# Reading an antibody interface with Stage V sporulation protein G

The target is Stage V sporulation protein G from Bacillota, and the binder is an antibody Fv made of heavy and light variable domains.

Target sequence: MQISEVRLKKRDGDDKFLASGSITFEGMFVVSGIKVMRAKSGDLFVAYPSWKNSDGEYKDVCFPMTKALREDINMQVLSKYEEL

Starting antibody: VH: QVQLQQSGPRLVRPSQTLSLTCAISGDSIDDYFDAWSWIRQSPSRGLEWLGRTFYRSSWANDYAVSVKSRITVNPDTSRNQFTLQLNSVTPEDTALYYCARMDTKYSLASGYFDYWGQGTLVTVSS VL: QSALTQPASVSGSPGQSITISCTGTSSDIGYGPAFSWYQQHPDKAPKVLLYEGDDRASGVSSRFSGSKSGNTASLTISGLQAEDQADYHCSSVNFDQDVVFGGGTKLTVL

Backbone model:
């Protein structure tokens, strides 16, 4: 499954939540609401959208099912972030 | 060094509320990539995850389906600790209770428990 | 009943390799993107060995390895040593996004 586009909007004024945007797969499927976050280690990570259910619990809406896909998403999203 | 120190009563009567506290040192409770969990262990059921609290733009909780109606996990950022409250306990709630840090840097749907408290054996008996 | 099924006990001799299985449904271990393994010595809290299936926690020997095929995860311990005698637990995230555990396996080193 190939990433065809990453769109990011940089956020200023927050040292932990650095950007938000979307990932398009195969030019056919878009995942919106992804975030670039800074961990306490200083490393940057991609956070995936969560939904708050009627009981007030957060559940992940989507996430990569393989380590290989997660690493590819991280690489391309964080590369895009550095271009901003 | 991250350390989790548990405290709370070891004997609780049926129908009462079981309350435990987990104090965190070497880490901050409100880090985005951590979730703070309670897990219990008994001979008949083994390890059983009960629920977690974690911070995003606000505090949130996830609870296991089996205890969702009776459980509350609360953070206390001023004391860097979190609590378990389990209401209406029965002898079936007798277990060794652990708090644990869950590393969720990859996703909320995944993660693993990298630091555990020392355990508290709670007996529910008349 | 635990959501994940492990053998109750496994034994081996020093120097041998053993494998502990962890089986669930496609809604349990077959669903989650990650599974993990924990070692627990008597009167001690569990300690993470493996996460994300096959990534070793800091300080864990390369003698411990993990794999998954379909709905079965496996922990392999090569070159058994006396200190490996412990309980071993598997864990995954299920379809409801709850954390689930196996029933545990007691490893005896003879």
């Amino acid at each position: 499954m190939q990433i065809s586009e990453v769109r990011l909007k940089k956020r200023d004024g927050d040292d932990k939540f650095l950007a938000s945007g979307s990932i398009t797969f195969e030019g056919m499927f878009v995942v919106s609401g992804i975030k670039v976050m800074r961990a306490k280690s200083g490393d940057l990570f991609v956070a995936y959208p969560s939904w708050k259910n009627s009981d007030g619990e957060y559940k992940d809406v989507c996430f990569p099912m393989t380590k290989a896909l997660r690493e590819d998403i991280n690489m391309q999203v964080l590369s895009k972030y550095e271009e901003l | 060094q991250v350390q989790l120190q548990q405290s709370g009563p070891r004997l609780v009567r049926p129908s009462q509320t079981l309350s435990l506290t987990c104090a965190i040192s070497g880490d901050s409770i409100d880090d985005y990539f951590d979730a703070w969990s309670w897990i219990r262990q008994s001979p008949s059921r083994g390890l059983e995850w009960l629920g977690r609290t974690f911070y995003r733009s606000s505090w949130a909780n996830d609870y296991a389906v089996s205890v969702k109606s009776r459980i509350t996990v609360n953070p206390d950022t001023s004391r860097n600790q979190f609590t378990l409250q389990l209401n209406s306990v029965t002898p079936e709630d007798t277990a060794l209770y652990y708090c644990a840090r869950m590393d969720t840097k990859y996703s909320l749907a995944s993660g693993y428990f990298d630091y555990w408290g020392q355990g508290t054996l709670v007996t529910v008996s008349s | 009943q635990s959501a994940l099924t492990q053998p109750a006990s496994v034994s081996g001799s020093p120097g041998q390799s053993i494998t502990i299985s962890c089986t669930g449904t496609s809604s349990d271990i077959g669903y989650g993107p990650a599974f993990s393994w924990y070692q627990q010595h008597p009167d001690k809290a569990p300690k993470v060995l493996l996460y994300e299936g096959d990534d070793r926690a800091s300080g864990v020997s390369s003698r411990f390895s993990g794999s998954k095929s379909g709905n079965t995860a496996s922990l392999t311990i090569s070159g058994l040593q006396a200190e490996d005698q412990a309980d071993y637990h598997c864990s995954s995230v299920n379809f409801d996004q709850d954390v689930v555990f196996g029933g545990g396996t007691k490893l005896t080193v003879l």

The site spans strands, loops and a helical stretch of the target. It mixes positive side chains (Lys40, Lys59, Lys67, Arg70), negative ones (Asp55, Glu57, Asp60) and aromatic rings (Phe45, Tyr58, Phe63).

Antibody residues are always labelled heavy or light, and all others belong to the target. Numbering runs sequentially along each chain and follows no antibody scheme. Every structure and binding effect described here is computed, not measured. Each design modifies the running best, initially the starting antibody.

## Around target Tyr58, Lys59 and Phe63

Design 1, heavy p.Ser58Val / light p.Asp96Ser, leaves predicted binding essentially unchanged. Heavy Val58 rests against target Tyr58, which the serine only grazes. Light residue 96 bonds to target Lys59 through its backbone, so that hydrogen bond can survive a side-chain swap. Neither mutation is kept.

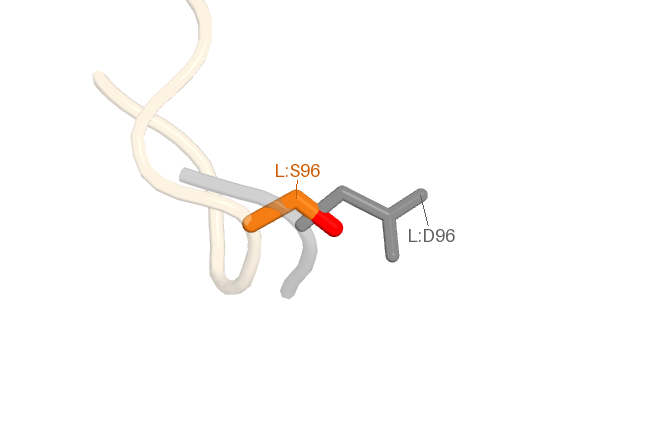
Light p.Asp96Ser is shown with the old side chain gray and the new one orange; target residues, blue in close-ups, are too distant to appear here. Only one of the repeated predictions is pictured each time, with dashes for its possible hydrogen bonds; the text counts only contacts that most of the models share.

Design 2, heavy p.Tyr106Gly / heavy p.Ala109Lys / light p.Tyr31Phe, is predicted to bind about as well as the start. Glycine removes the ring lying against target Arg70, and heavy residue 109 trades its backbone hydrogen bond to Asp60 for packing. Light Phe31 adds contact with Met65 while holding Phe63. Gains and losses may cancel, and the start remains the running best.

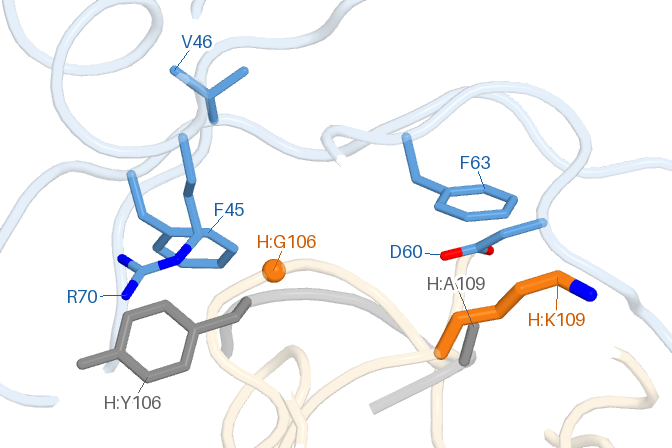
Heavy p.Tyr106Gly / heavy p.Ala109Lys appear with target Phe45, Asp60, Phe63 and Arg70.

Design 3, heavy p.Phe33Thr / light p.Asp98Lys, is predicted to improve binding. In CDR-H1, the smaller threonine gives up target Met37 but retains Ala39 and Phe45. In CDR-L3, the lysine forms a salt bridge with target Glu57, despite lying near the positive Lys59, and heavy Asp62 gains a bridge to Lys59. The new charge pairs are a plausible explanation, although neither mutation is tested alone. Both carry forward.

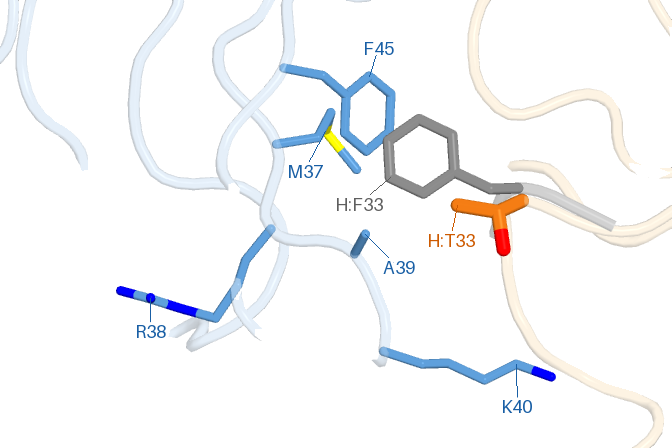
Heavy p.Phe33Thr is drawn beside target Met37, Ala39 and Phe45.

With design 4, heavy p.Phe54Leu / light p.Gly32Glu / light p.Pro33Ala, the modelled interface improves. Leucine takes over the packing against target Tyr58, while the two new light residues merely brush the stretch from Met65 to Lys67. These direct contacts explain little. Elsewhere, heavy Ser58 and the heavy Trp59 backbone gain hydrogen bonds to target Lys52, suggesting that CDR-H2 settles differently. This becomes the running best.

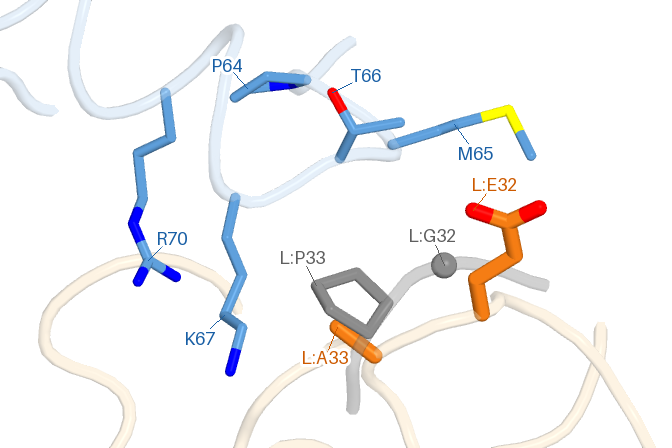
Light p.Gly32Glu / light p.Pro33Ala are shown near target Met65, Thr66 and Lys67.

## The basic patches at target Lys40 and Arg70

Design 5, heavy p.Asp31Trp / light p.Glu52Arg / light p.Asp96Glu / light p.Lys98Tyr, makes no clear difference to predicted binding. In order, the mutations remove salt bridges to target Lys16, Arg70, Lys59 and Glu57, and light Arg52 puts a positive charge beside Arg70. Compensation may come from heavy Trp31 lying against Lys16 and Lys40, and from new hydrogen bonds, including one between light Tyr98 and Glu57. The set is dropped.

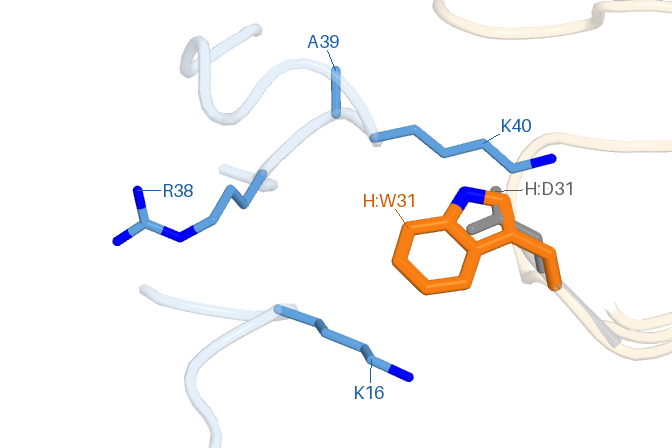
Heavy p.Asp31Trp appears with target Lys16, Arg38, Ala39 and Lys40.

For design 6, heavy p.Ser57Gly / heavy p.Ser110Asp / light p.Ala33Gln, predicted binding is about the same. Heavy Asp110 pairs with target Arg70 and light Gln33 lies along Met65, Thr66 and Lys67, but heavy residues 57 and 58 lose hydrogen bonds to Tyr58. An added salt bridge need not pay, since both charges must shed some water to meet. Design 4 stays in place.

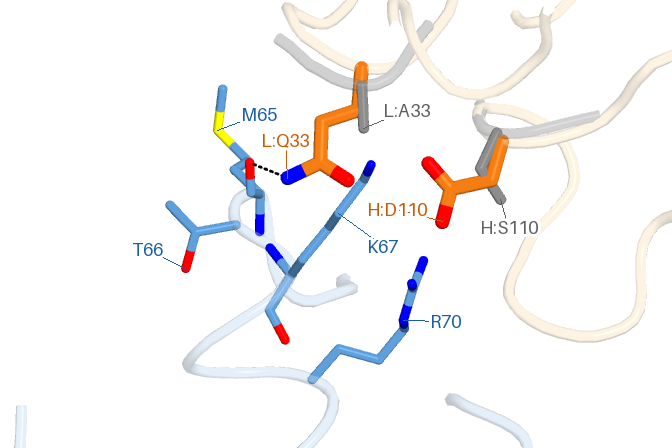
Heavy p.Ser110Asp / light p.Ala33Gln are drawn with target Met65, Thr66, Lys67 and Arg70.

Design 7, heavy p.Asp34Asn / heavy p.Ser57Gly / heavy p.Ser58Phe, has little effect on predicted binding and is not retained. Neutral heavy Asn34 loses the salt bridge to target Lys40, perhaps tolerably because heavy Asp27 supplies another. Heavy Gly57 lets go of Tyr58, while heavy Phe58 replaces hydrogen bonds to Lys52 and Tyr58 with packing. That surface seems able to accept either kind of contact.

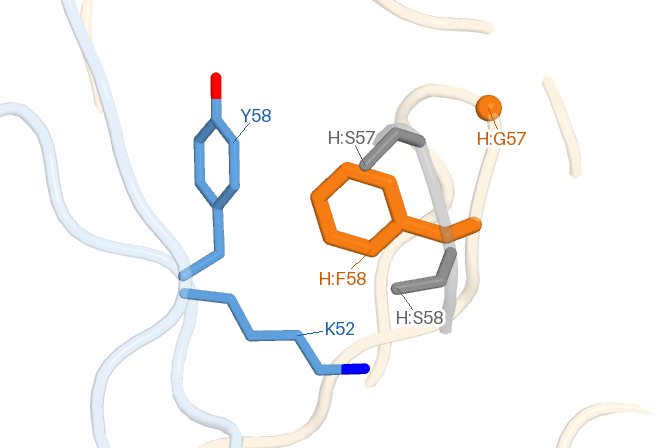
Heavy p.Ser57Gly / heavy p.Ser58Phe are shown beside target Lys52 and Tyr58.

In design 8, heavy p.Asp31Trp / heavy p.Tyr106Trp, the modelled interface neither improves nor deteriorates appreciably. Heavy Trp31 again exchanges the Lys16 salt bridge for packing. In CDR-H3, heavy Trp106 covers target Arg70 and reaches Asn74, one helical turn away. The larger rings bring no evident net benefit and are left behind.

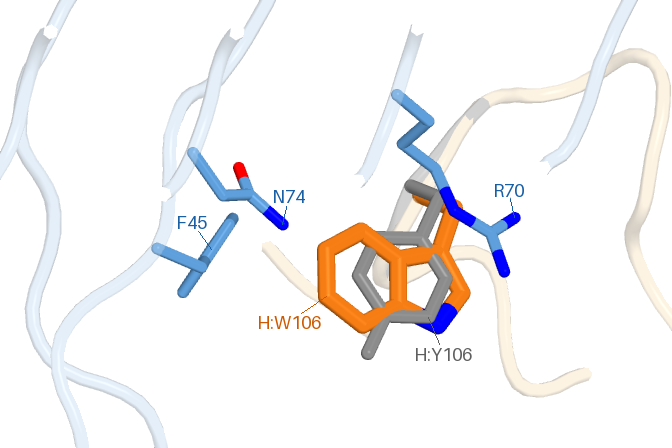
Heavy p.Tyr106Trp appears with target Phe45, Arg70 and Asn74.

## CDR-H2 and the target strands

Design 9, heavy p.Arg56Leu / heavy p.Ala109Ile / light p.Gln97His, is predicted to bind more weakly than design 4. Heavy Leu56 still meets target Tyr58, heavy Ile109 still meets Phe63, and both heavy Ile109 and light His97 add hydrogen bonds to Asp60. Heavy Leu108 shifts its packing from Asp60 to Tyr58, but the contacts do not clearly explain the decline. The mutations are discarded.

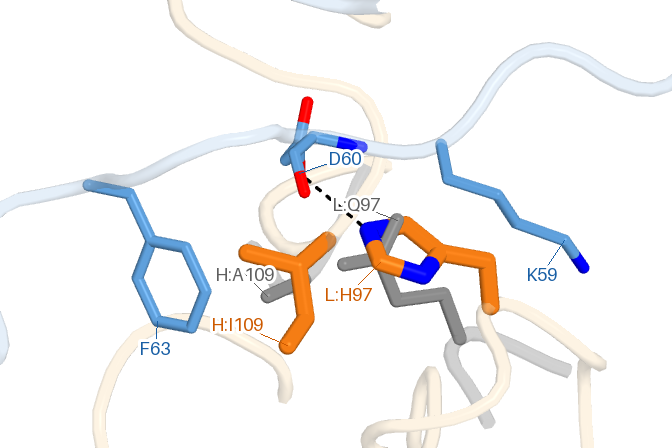
Heavy p.Ala109Ile / light p.Gln97His are drawn with target Lys59, Asp60 and Phe63.

With design 10, heavy p.Arg56Leu / heavy p.Ala60Trp / light p.Ala33Glu, predicted binding is reduced. Light Glu33 gains a hydrogen bond to the target Lys67 backbone. Heavy Trp60 spreads over Lys52 and Tyr58, while heavy Ser57 and heavy Ser58 lose their hydrogen bonds to that patch. The bulky ring may displace the loop, although heavy Leu56, shared with design 9, is also a suspect. Nothing carries forward.

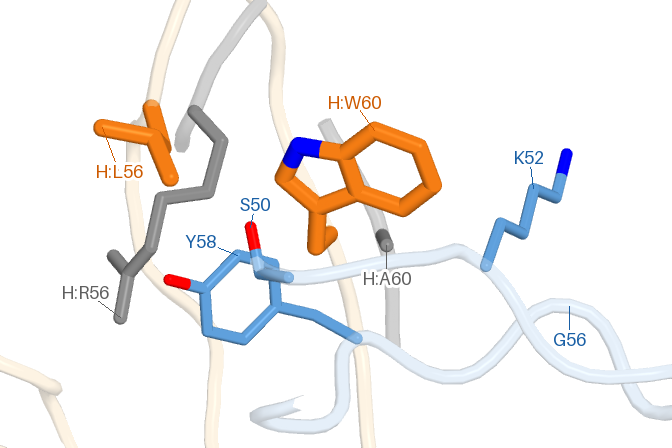
Heavy p.Arg56Leu / heavy p.Ala60Trp are shown near target Lys52, Gly56 and Tyr58.

Design 11, heavy p.Asp27Pro / heavy p.Ala60Leu / heavy p.Ser107Thr / light p.Glu32Arg, is predicted to impair binding and is set aside. Target Lys40 loses its bridges to heavy residues 27 and 34, gaining one from heavy Asp30. Enlarging heavy residue 60 again coincides with lost CDR-H2 hydrogen bonds. Heavy Thr107 and light Arg32 both settle against target Phe63, apparently without making up the difference.

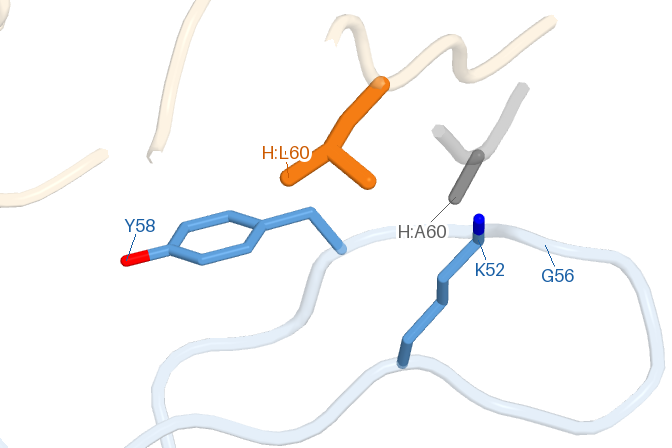
Heavy p.Ala60Leu appears beside target Lys52, Gly56 and Tyr58.

In design 12, heavy p.Asp31Trp / heavy p.Leu54Trp / heavy p.Ser57Tyr / light p.Glu52Gln, the modelled interface deteriorates sharply. Heavy Tyr57 bonds to target Lys35 in place of Tyr58, and light Gln52 reduces the Arg70 salt bridge to a hydrogen bond. Design 5 tolerates both heavy Trp31 and the loss of that bridge, so suspicion falls on the two large CDR-H2 rings. They may crowd the loop, even though heavy Trp54 still contacts Tyr58. Design 4 remains the running best.

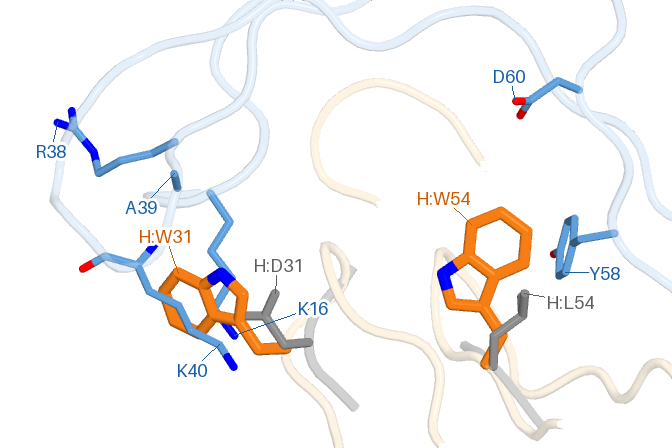
Heavy p.Asp31Trp / heavy p.Leu54Trp are drawn with target Lys16, Ala39, Lys40 and Tyr58.

## The helix carrying target Lys67 and Arg70

Design 13, heavy p.Tyr106Glu / heavy p.Leu108Gln / light p.Ala33Gly / light p.Asp55Asn, is predicted to bind more weakly. Heavy Glu106 gains a salt bridge to target Arg70, but light Asn55 offers Lys67 only a hydrogen bond, and light Asp96 loses its bridge to Lys59. Heavy Gln108 keeps the backbone bond to Asp60 while its packing moves to Tyr58. Lost charge pairs and less hydrophobic CDR-H3 side chains may outweigh the gain. None is kept.

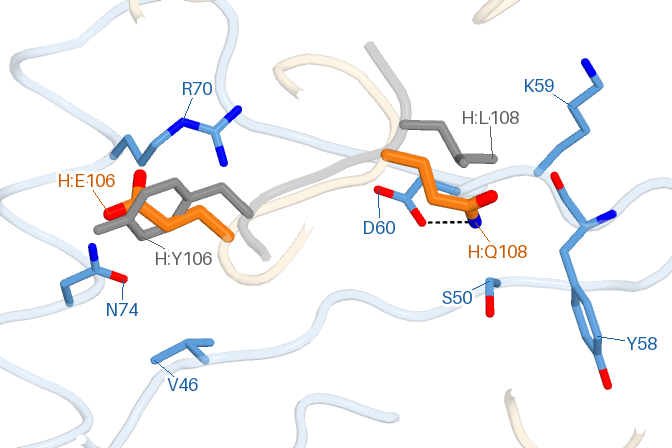
Heavy p.Tyr106Glu / heavy p.Leu108Gln are shown with target Tyr58, Lys59, Asp60 and Arg70.

For design 14, heavy p.Lys105His / light p.Tyr31Leu / light p.Asp54Lys, predicted binding is reduced. Heavy His105 preserves contact with target Phe45, as light Leu31 does with Phe63 and Met65. The clearest change is in CDR-L2, where reversing the charge removes a salt bridge to Lys67. That is a likely cause, though losing the aromatic ring could also matter. The running best is unaltered.

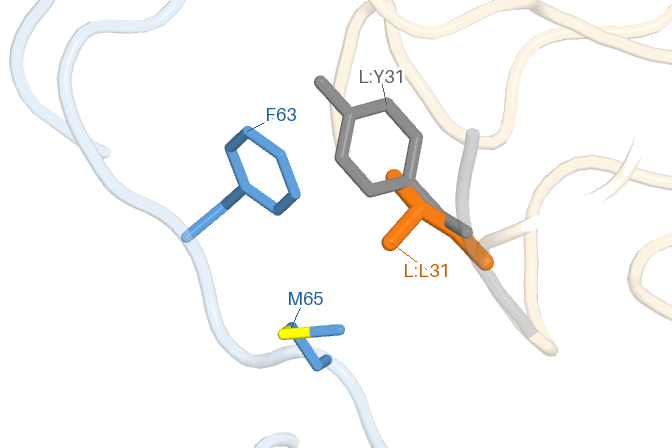
Light p.Tyr31Leu appears next to target Phe63 and Met65.

Design 15, heavy p.Asp34Glu / heavy p.Ser57Arg / heavy p.Tyr106Phe / heavy p.Ser107Glu, is predicted to bind more tightly. Where serine hardly reaches the target, heavy Glu107 lies against Phe63 and forms a salt bridge with Arg70. Heavy Phe106 keeps a ring on that arginine, so this design, unlike design 13, adds an acid without sacrificing the aromatic contact.

Heavy Glu34 maintains the Lys40 bridge, and light Glu32 gains a hydrogen bond to the Lys67 backbone. Heavy Arg57 looks less suitable, leaving Tyr58 to sit near the positive Lys35. The individual contributions cannot be separated, and all four mutations enter the running best.

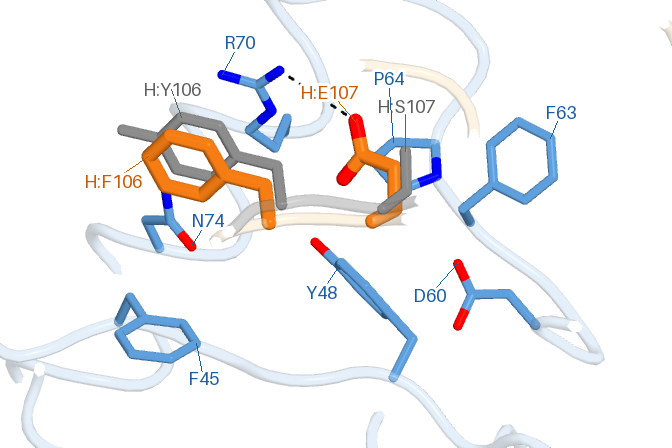
Heavy p.Tyr106Phe / heavy p.Ser107Glu are drawn with target Phe45, Tyr48, Phe63 and Arg70.

## From target Lys52 to Lys67

With design 16, heavy p.Ala60Val / light p.Glu32Asp / light p.Gln97Tyr, predicted binding is greatly reduced relative to design 15. Light Tyr97 preserves the contacts with target Lys59 and Asp60. Light Asp32 keeps its charge but, one carbon shorter, loses its hold on Thr66 and the Lys67 backbone. Heavy Val60 meets Lys52 instead of Tyr58, and nearby heavy Trp59 and heavy Asp62 lose polar contacts. Reach and fit may both suffer, and the set is dropped.

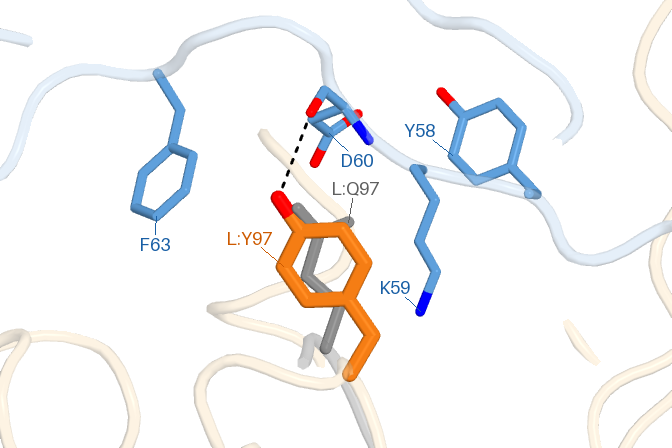
Light p.Gln97Tyr is shown with target Tyr58, Lys59, Asp60 and Phe63.

Design 17, heavy p.Glu34Asp / heavy p.Leu108Pro / light p.Glu32Gly, is predicted to impair binding severely. Heavy Pro108 loses both the packing against target Tyr58 and the backbone hydrogen bond to Asp60. Proline lacks an amide hydrogen and restricts the backbone, so it may distort CDR-H3. The other mutations restore starting residues, but here heavy Asp34 misses Lys40 and light Gly32 releases Thr66 and Lys67. Design 15 is retained.

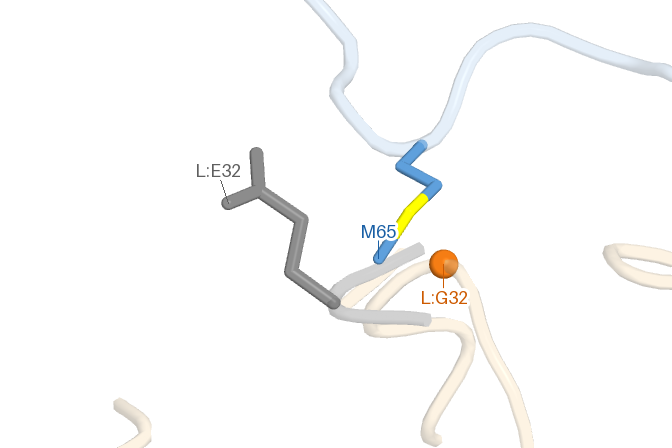
Light p.Glu32Gly appears near target Met65, with the old binder laid onto the new pose.

In design 18, heavy p.Leu54Ile / heavy p.Arg57Thr / heavy p.Ser58Asn / heavy p.Ala60Lys, the modelled interface deteriorates markedly. Heavy residues 54, 57 and 58 no longer make consistent contact with the target. Heavy Lys60 still meets Tyr58, but heavy Arg56 leaves that ring and heavy Trp59 loses its bond to Lys52. Much of CDR-H2 seems to disengage, perhaps because of altered branching and added bulk. These mutations are not kept.

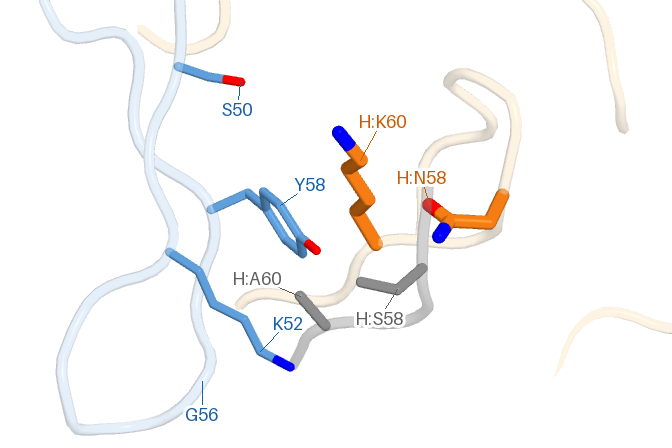
Heavy p.Ser58Asn / heavy p.Ala60Lys are drawn with target Ser50, Lys52, Gly56 and Tyr58.

## The whole interface

Design 15 is the overall best and is predicted to bind far more tightly than the start. It combines the mutations of designs 3, 4 and 15.

Final antibody: VH: QVQLQQSGPRLVRPSQTLSLTCAISGDSIDDYTEAWSWIRQSPSRGLEWLGRTLYRRSWANDYAVSVKSRITVNPDTSRNQFTLQLNSVTPEDTALYYCARMDTKFELASGYFDYWGQGTLVTVSS VL: QSALTQPASVSGSPGQSITISCTGTSSDIGYEAAFSWYQQHPDKAPKVLLYEGDDRASGVSSRFSGSKSGNTASLTISGLQAEDQADYHCSSVNFDQKVVFGGGTKLTVL

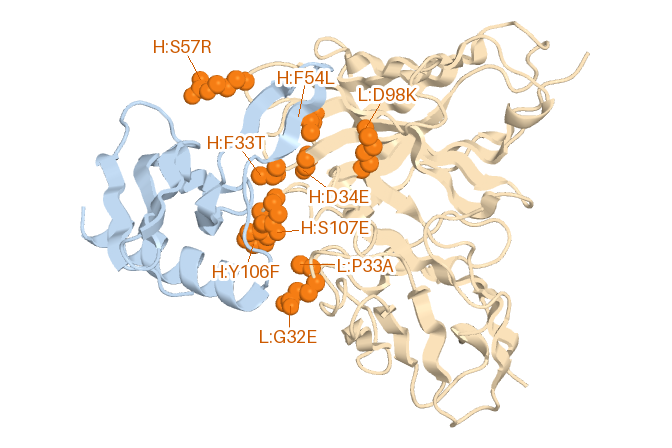
The final complex shows the target in pale blue, the antibody in pale orange and the side chains that differ from the start as orange spheres.

Because the mutations come in groups, preferences at single positions are inferences. The predictions favor acids facing the target's basic patches: heavy residues 27, 31 and 34 around Lys40, light 54 and 55 at Lys67, and heavy 107 and light 52 at Arg70. Some are replaceable, notably heavy 31 and 34 and light 52. Lysines at heavy 68 and light 98 complement target Glu57, and glutamate at light 32 has the length to reach the Lys67 backbone.

For packing, the predictions favor rings at heavy 106 against Arg70 and light 31 against Phe63, with leucines at heavy 54 and 108, arginine at heavy 56 and a small alanine at heavy 60 around Tyr58. They argue against crowding CDR-H2, especially at heavy 60, where every larger residue tried belongs to a design with weaker predicted binding. They also disfavor proline at heavy 108, a shortened side chain at light 32, and removing the negative charges that face target Lys67.